# Questions at a Helical Face: A Nanobody Against a Variovorax Response Regulator

## The target and its surface

The target is a response regulator of citrate/malate metabolism from an unclassified Variovorax, and the chain used here may be one domain of it. Response regulators are bacterial signalling proteins, typically switched by phosphorylation.

Target sequence: MPLITFVAEDSEIVLDALIQALERLVQARVIGTATTAADSIAWLVANAEEWDLAVIDLYLNQGTGLEILTAVAERLPWQRVAILAIDPADPVRETCLSLGANAVFDKSTQLESFIEFCGRAGKSASTL

The binder is a nanobody, a single antibody domain that reaches its target mainly through three loops, CDR1, CDR2 and CDR3. Residues are numbered sequentially along each chain.

Starting binder sequence: EVQLLESGGGLVQAGDSLRLSCAASGRTIDTYAVGWFRQAPGKEREFVAAIQAFSDNTYYADSVKGRFTISRDNAKNTVYLQMNSLKPEDTAIYYCAARFLNLDLSFYSENSYSYWGQGTQVTVSS

The predicted pose of the binder on its target:
Amino acid sequence: MPLITFVAEDSEIVLDALIQALERLVQARVIGTATTAADSIAWLVANAEEWDLAVIDLYLNQGTGLEILTAVAERLPWQRVAILAIDPADPVRETCLSLGANAVFDKSTQLESFIEFCGRAGKSASTL
Amino acid sequence: EVQLLESGGGLVQAGDSLRLSCAASGRTIDTYAVGWFRQAPGKEREFVAAIQAFSDNTYYADSVKGRFTISRDNAKNTVYLQMNSLKPEDTAIYYCAARFLNLDLSFYSENSYSYWGQGTQVTVSS
């Protein structure tokens, strides 16, 4: 069973690379994407039982990943949320985790850890 | 962990062509953004070209655009730098560098790359 995945990312180049990494390295199936916090929230709420993983860029051109995170803080027990950010300082990481993120990764230095995290989420989903 | 080995450097005449190779081992190079950097005597190391992970998107320094081409051969786990119309100003040690994925568009910065080869010398005589 593929890991059913949503991605919030406002750069088309970065989004394409992220989808390729998720589908080829994690065996994920990206079924939704959005470029703003508002569109991300709309998608995630409309599909509240359909996704296993949400990958959210913290800083979007319109809105922030914190808004998205807050909107999905109450979710199904297997649903995982990963935050990606450039150079996230400790207070930012702590805020994301306190709002219910399962992990926060630096986009420049922690992408191997991000892929490993996604692989663990996939194993959990596939063992239902 | 990926390990990189450059080859193909040498002494050539101005106007000649040369192809550098960056052979990867340990990991599939397709999962890495790969950049070429060069350092001329007495100068800072500078960006030359990069190819994005999982795609054929390429980026070039202005000084080499139109003359140099970066490419990837996944079957050989190797990235190439084809250098045409070489000039004496292209004389440098050329380094191959890699980083796992590249999701922040920092292709030009040597500090964004985690794995480096030892370098190969290119000398262009006038």

The site is built mostly from helices. One stretch runs from the target's I13 to L25, another from L111 to I115, and both offer greasy side chains with charged ones, R24 and E112, among them. Beside them lie strand residues L84 and D106 and the loop residues S11, I86, D87, K107 and S108.

In the starting model, the binder's F54 in CDR2 covers the target's Q20, A21, R24 and L25, while F100, L101, L103 and L105 in CDR3 spread over the hydrophobic patches. D30 in CDR1 forms a salt bridge with R24.

Nothing here is measured: the structures are predicted, and each verdict on binding is derived from how well the predicted interface scores.

## CDR3 across the two helices

In the starting design, the first reference, CDR3 residue L101 nestles against the target's A21, L111 and I115, while nearby S106 has no steady partner. The round makes two substitutions, L101→F and S106→R. Is this variant predicted to strengthen or weaken binding to the target?

It is predicted to weaken it, and by a large margin, so the reference stands. The model no longer places either new side chain with confidence. Phenylalanine is bulkier than leucine and may not fit the same space, but with two changes made together the blame cannot be assigned.

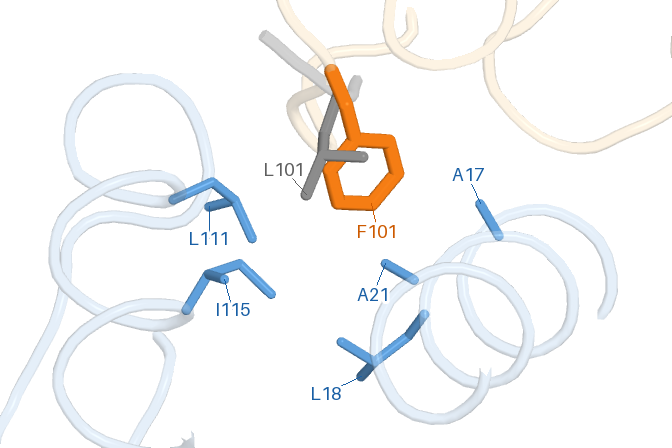
Close-up of L101→F, with the old side chain gray, the new one orange and the target's A17, L18, A21, L111 and I115 blue. In every panel, a dashed line is a polar contact in that particular model; the text follows the consensus of the predictions, so the two can differ.

Y115, near the end of CDR3, only grazes the target's E112. How would binding to the target shift if the binder took on Y115→F?

It would probably not shift, according to the prediction, and the reference is kept. F115 has no steady contact with the target. The substitution removes just a hydroxyl group, and since the original contact was so light, there was probably little to lose.

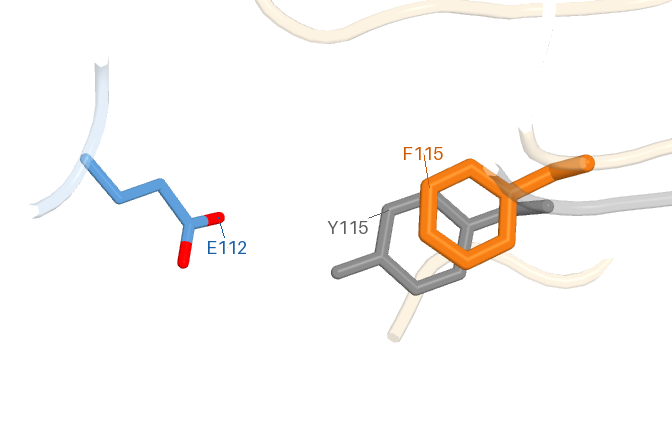
Close-up of Y115→F with the target's E112.

Four substitutions come together next: Q52→L and N57→T in CDR2, L103→F and S106→R in CDR3. Q52 brushes I13 and A17, and N57 and S106 touch nothing steadily. L103 sits against V14, A17, L18 and L111, and its backbone hydrogen-bonds to K107. Does this variant hold on to the target more tightly?

Seemingly yes: predicted binding improves, and this design becomes the reference. F103 now lies against A17, L18, A21, L84, L111 and F114 and keeps its backbone hydrogen bond, while R106 rests on I86. R99 gives up its hydrogen bond to the backbone of S108. The larger aromatic ring at 103 probably helps by covering more hydrophobic surface, though the four changes share the credit.

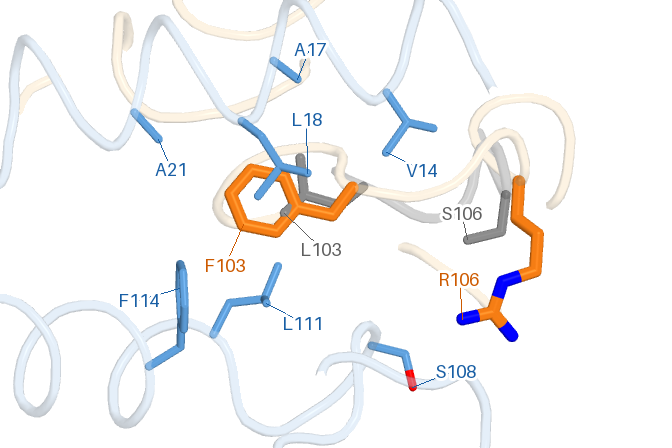
Close-up of L103→F and S106→R with the target's V14, A17, L18, A21, S108, L111 and F114.

The next round alters four CDR3 positions: L101→F, F103→Y, L105→K and R106→K. In the reference, L101 and F103 cover the helices as described, L105 sits on I13 and V14, and R106 lies against I86. Does this variant lose affinity for the target?

Yes, predicted affinity is lost, and heavily; the reference stays. None of the four new side chains is placed with confidence. A charged lysine at 105 is probably a poor match for the hydrophobic I13 and V14, but the round cannot separate that from the other three changes.

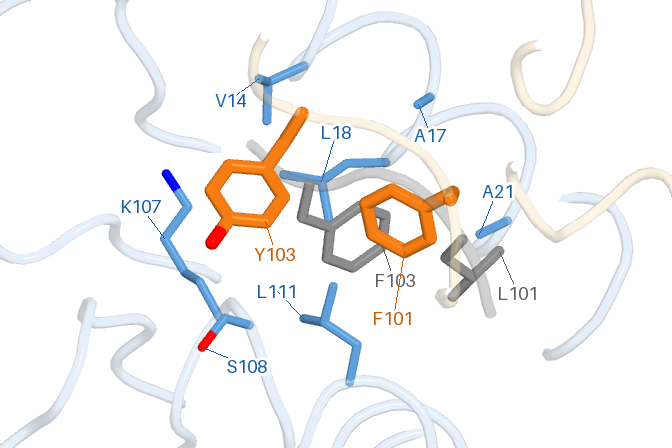
Close-up of F103→Y and L101→F with the target's V14, A17, L18, A21, K107, S108 and L111.

L105 is now changed alone, still from its place against I13 and V14. Give a call on L105→P: keep, cut, or indifferent?

Cut; predicted binding worsens greatly, and the reference is unchanged. The model loses confidence in where P105 sits. Proline has a smaller side chain than leucine, so it probably covers I13 and V14 less well, though that alone may not account for so large a drop. With a single substitution, the loss does belong to this position.

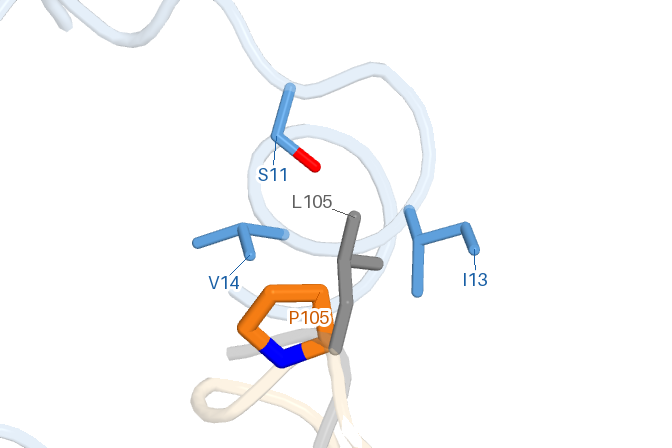
Close-up of L105→P with the target's S11, I13 and V14.

## The CDR2 edge and its CDR3 neighbours

At the edge of CDR2, Y59 lightly touches the target's I13. Is the Y59→L variant predicted to strengthen or weaken binding to the target?

It is predicted to weaken it, plainly though not drastically, and the reference remains. L59 makes no steady contact. Leucine is smaller than tyrosine and probably falls short of I13, but so light a contact explains the result only in part.

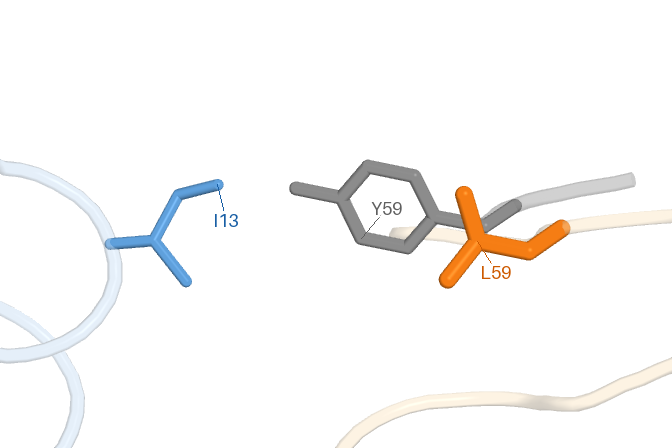
Close-up of Y59→L with the target's I13.

Two CDR2 positions and two in CDR3 change at once: S55→Y, Y59→A, R99→P and L101→T. S55 has no steady partner, Y59 skims I13, R99 skims K107, and L101 rests on A21, L111 and I115. How would binding to the target shift if the binder took on all four?

It would likely weaken, with a large predicted loss, and the reference holds. No confident placement emerges for any of the new residues. Threonine is smaller and more polar than leucine, which probably suits the greasy surroundings of 101 badly, but the other three changes may contribute.

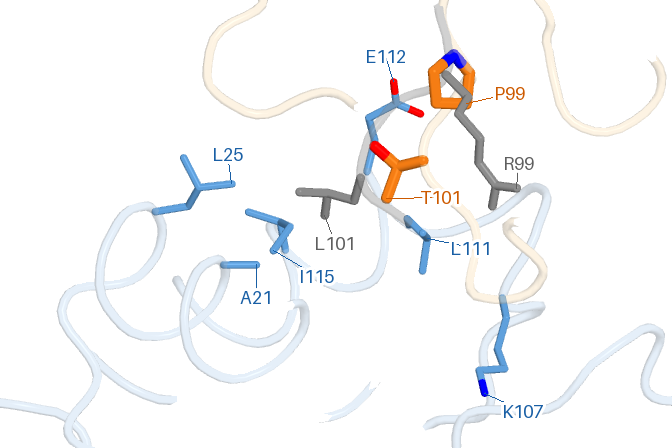
Close-up of L101→T and R99→P, the variant laid onto the earlier design's pose, with the target's A21, L25, K107, L111, E112 and I115.

This round combines F54→L and S55→D in CDR2 with L101→P and R106→W in CDR3. F54 covers Q20, A21, R24 and L25, L101 keeps its place on A21, L111 and I115, and R106 lies on I86. S55 is free of steady contact. Does this variant hold on to the target more tightly?

Seemingly not; its predicted grip loosens severely, and the reference is retained. Again the four side chains have no trustworthy position. Positions 54 and 101 both receive smaller side chains, which probably leaves hydrophobic surface less well covered. Which change does the most harm stays unknown.

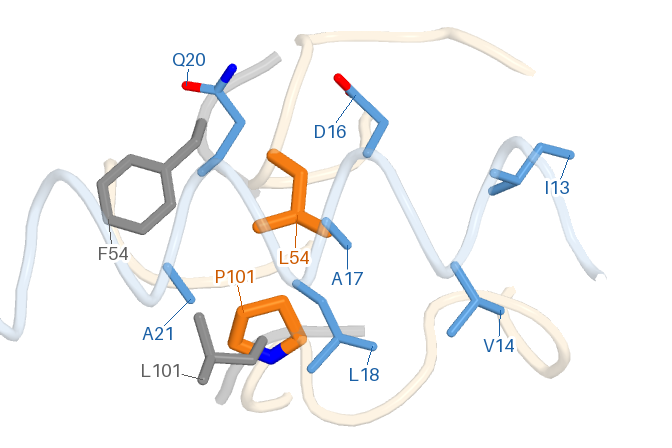
Close-up of F54→L and L101→P, the variant laid onto the earlier design's pose, with the target's I13, V14, D16, A17, L18, Q20 and A21.

## From R24 to the K107 and S108 loop

In the current reference, D30 of CDR1 lies close to the target's R24 but touches it only lightly. Does the D30→Y variant lose affinity for the target?

Yes, some predicted affinity is lost, and the reference stays. Y30 also touches R24 lightly, so the amount of contact hardly changes. What goes is the negative charge facing a positive one, which is the likeliest reason. The binder's E1 also comes near E112, setting two like charges close together.

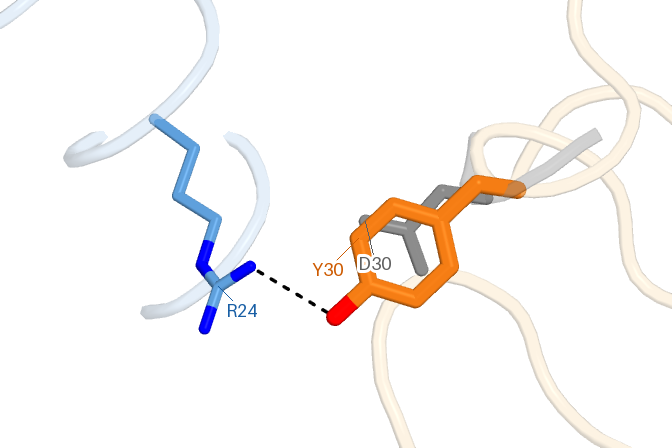
Close-up of D30→Y with the target's R24.

Four substitutions arrive together: F54→A and Y59→M in CDR2, F103→L and D104→Q in CDR3. F54 and F103 cover broad hydrophobic areas of the helices, Y59 brushes I13, and D104 lightly meets V14, I86, K107 and S108. Give a call on the set: keep, cut, or indifferent?

Cut; predicted binding worsens by a wide margin, and the reference carries on. The model cannot settle the new side chains. Alanine is far smaller than phenylalanine and probably leaves much of the surface around A21 and L25 bare, but the round does not isolate that effect.

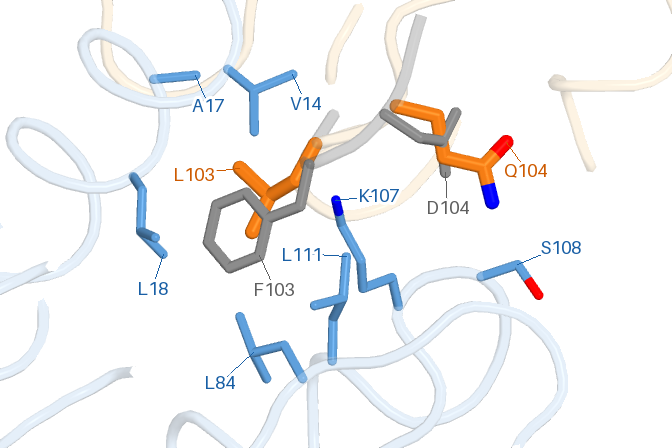
Close-up of F103→L and D104→Q with the target's V14, A17, L18, L84, K107, S108 and L111.

Next come Y32→L in CDR1 and R99→N at the start of CDR3. Y32 has no steady contact with the target, and R99 only skims K107. Is this variant predicted to strengthen or weaken binding to the target?

It is predicted to strengthen it, and the design becomes the new reference. N99's side chain hydrogen-bonds to the backbone of S108, while L32 still touches nothing. F103 gains contact with V14 and a backbone-to-backbone hydrogen bond with K107, but leaves A21 and L84. Removing arginine's positive charge from beside the like-charged K107 probably helps, though Y32→L may share the credit.

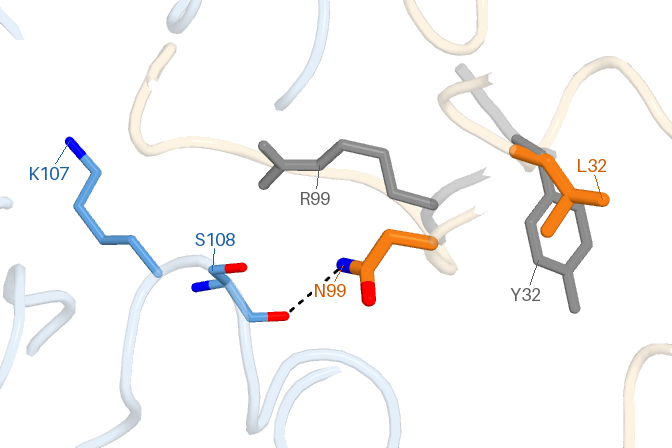
Close-up of R99→N and Y32→L with the target's K107 and S108.

Late in CDR3, S112 makes slight contact with the target's S108. How would binding to the target shift if the binder took on S112→G?

It would likely weaken, the prediction says, so the reference is not replaced. G112 has no steady contact. Nearby, R106 exchanges its salt bridge with D87 for a hydrogen bond to S108, and the loss of that pairing of opposite charges may be what costs most.

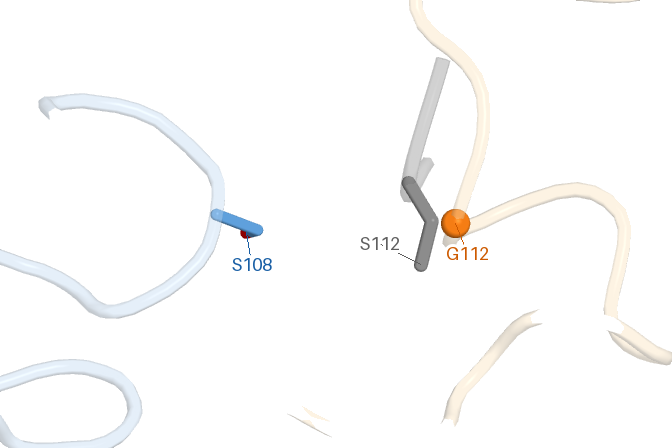
Close-up of S112→G with the target's S108.

## The charged rim and the greasy centre

R27 in CDR1 lies against the target's E112 and forms a salt bridge with it; R106 in CDR3 does the same with D87. The round makes R27→Y and R106→K together. Does this variant hold on to the target more tightly?

Seemingly not; its predicted grip loosens, and the reference stays. Y27 keeps a hydrogen bond to E112, but K106 finds no steady partner, even though lysine is also positive. Both salt bridges are gone, which probably explains the loss, with the share of each unknown.

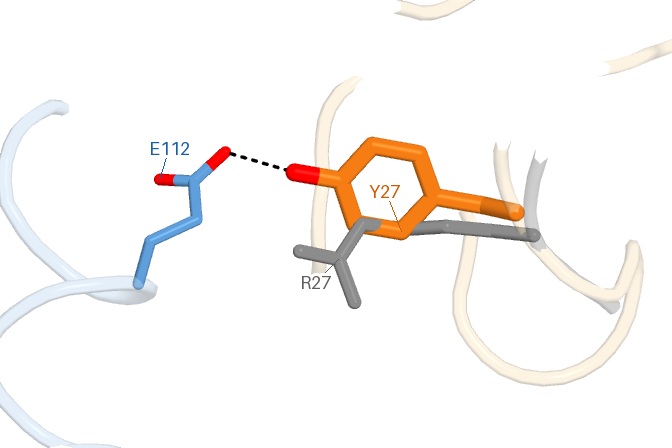
Close-up of R27→Y with the target's E112.

All three loops change in the following round: T31→I in CDR1, F54→Y in CDR2, and F100→L and Y115→Q in CDR3. T31 brushes L25, and F54 covers Q20, A21, R24 and L25. F100 sits on L25, L111, E112 and I115, and Y115 hydrogen-bonds to E112. Does this variant lose affinity for the target?

Yes, predicted affinity is lost on a large scale, and the reference is kept. None of the new residues has a dependable position. Leucine is smaller than the phenylalanine it replaces at 100 and probably covers that patch less fully, yet any of the four could be involved.

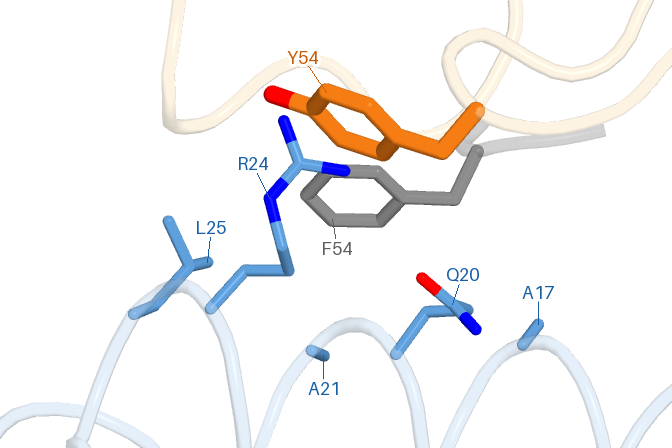
Close-up of F54→Y, the variant laid onto the earlier design's pose, with the target's A17, Q20, A21, R24 and L25.

R27→Y returns, now with L52→E, L101→V and D104→N. R27 holds its salt bridge with E112, L52 touches I13 lightly, L101 rests on A21, L111 and I115, and D104 lies against I86. Give a call on the combination: keep, cut, or indifferent?

Cut; predicted binding worsens greatly, and the reference is unmoved. The model is unsure where all four side chains go. Glutamate brings a negative charge next to the hydrophobic I13, probably an unfavorable exchange, but it is one of four candidates.

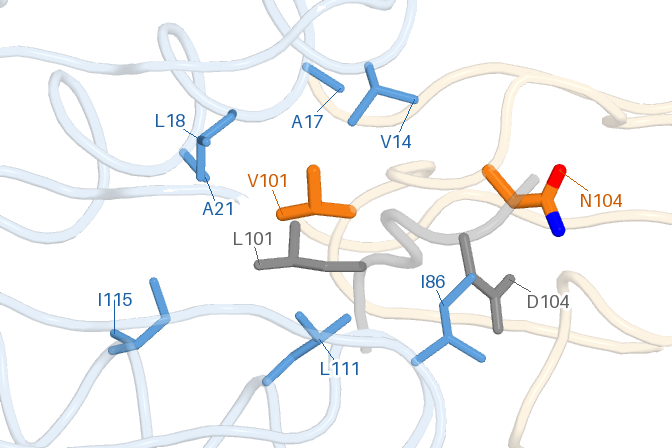
Close-up of L101→V and D104→N with the target's V14, A17, L18, A21, I86, L111 and I115.

## F103 and the outer positions

F103 in CDR3 now lies among V14, A17, L18, K107 and L111, with its backbone hydrogen-bonded to K107. Changed alone, is the F103→L variant predicted to strengthen or weaken binding to the target?

It is predicted to weaken it, and the reference is retained. L103 keeps V14, A17, K107 and L111 but loses L18 and part of the backbone hydrogen bonding. L101 also loses I115, while D104 gains contact with S108. Leucine's smaller side chain probably covers less of the patch, and here no other substitution clouds the comparison.

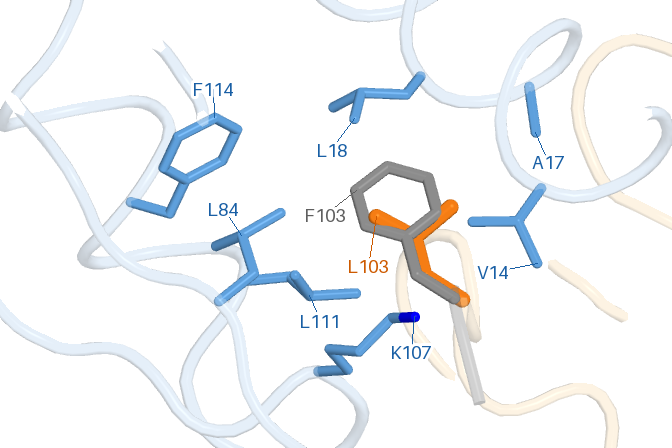
Close-up of F103→L with the target's V14, A17, L18, L84, K107, L111 and F114.

F107 is in CDR3 too, but has no steady contact with the target. How would binding to the target shift if the binder took on F107→L?

It would probably strengthen, and this design becomes the reference. L107 does not touch the target either, and no other contact is seen to change. The contacts do not explain the gain.

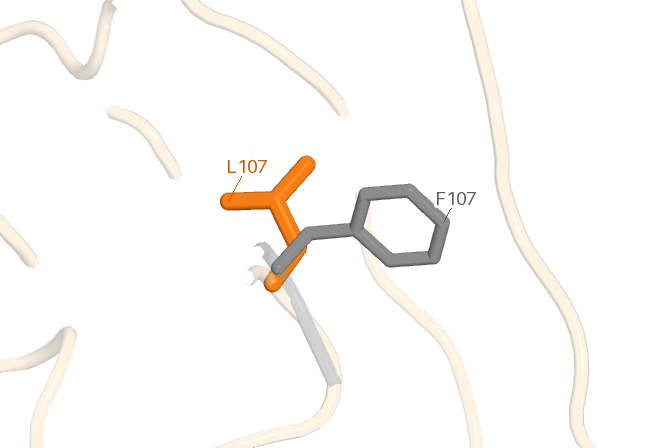
Close-up of F107→L, with no target residue near enough to be drawn.

Another set of four follows: T57→I in CDR2, with N99→G, F100→H and F103→M in CDR3. T57 sits against I13, N99 hydrogen-bonds to the backbone of S108, and F100 and F103 cover their hydrophobic patches. Does this variant hold on to the target more tightly?

Seemingly not; its predicted grip loosens dramatically, and the reference stands. The new side chains cannot be placed reliably. Glycine has no side chain with which to replace N99's hydrogen bond, a probable part of the loss, though not a separable one.

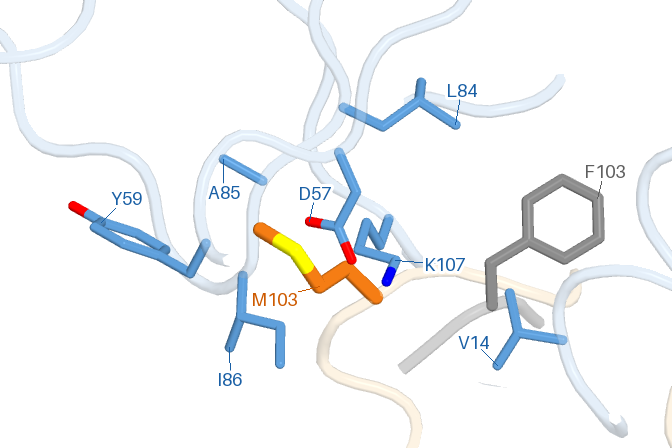
Close-up of F103→M, the variant laid onto the earlier design's pose, with the target's V14, D57, Y59, L84, A85, I86 and K107.

The best design overall is therefore the one made by F107→L. It combines Y32→L, Q52→L, N57→T, R99→N, L103→F, S106→R and F107→L, and its predicted binding is far stronger than the starting design's.

Final binder sequence: EVQLLESGGGLVQAGDSLRLSCAASGRTIDTLAVGWFRQAPGKEREFVAAILAFSDTTYYADSVKGRFTISRDNAKNTVYLQMNSLKPEDTAIYYCAANFLNFDLRLYSENSYSYWGQGTQVTVSS

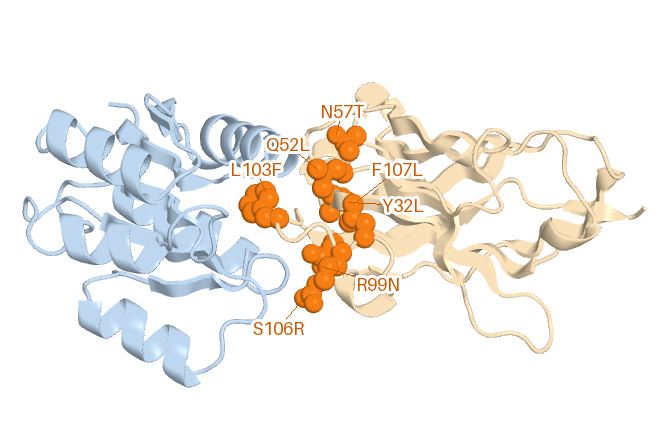
The whole final complex, target pale blue and binder pale orange, with the side chains that differ from the start as orange spheres.

## What this target wants from a binder

The predictions favor a broad hydrophobic surface laid across the two helices. Position 103 gives the clearest lesson on size: phenylalanine is favored over leucine when that change is made alone. Position 105 wants leucine against I13 and V14, since proline alone is very costly. F54, F100 and L101 look equally central, as every round that alters any of them loses heavily, but always in company, so their individual weight is uncertain.

Around this center, the predictions favor charges that complement the target's. A negative residue at 30 suits R24, and replacing it alone weakens predicted binding. Arginines at 27 and 106 pair with E112 and D87; losing both pairs is unfavorable, though their shares are unresolved. D104 is best left in place with some caution: it hydrogen-bonds to S108 but also sits near the like-charged D106, and it was altered only in mixed sets.

At 99, a small polar asparagine that reaches the backbone of S108 seems preferable to arginine, with the caveat that Y32→L came with it. Y59 and S112 touch the target only lightly, yet changing either alone is unfavorable, so light contact does not mean freedom to change. Y115, by contrast, tolerates phenylalanine, and leucine at 107 helps for reasons the contacts do not show.

What the predictions advise against is shrinking the side chains that cover the helices, placing charge against I13 and V14, and changing several central positions at once.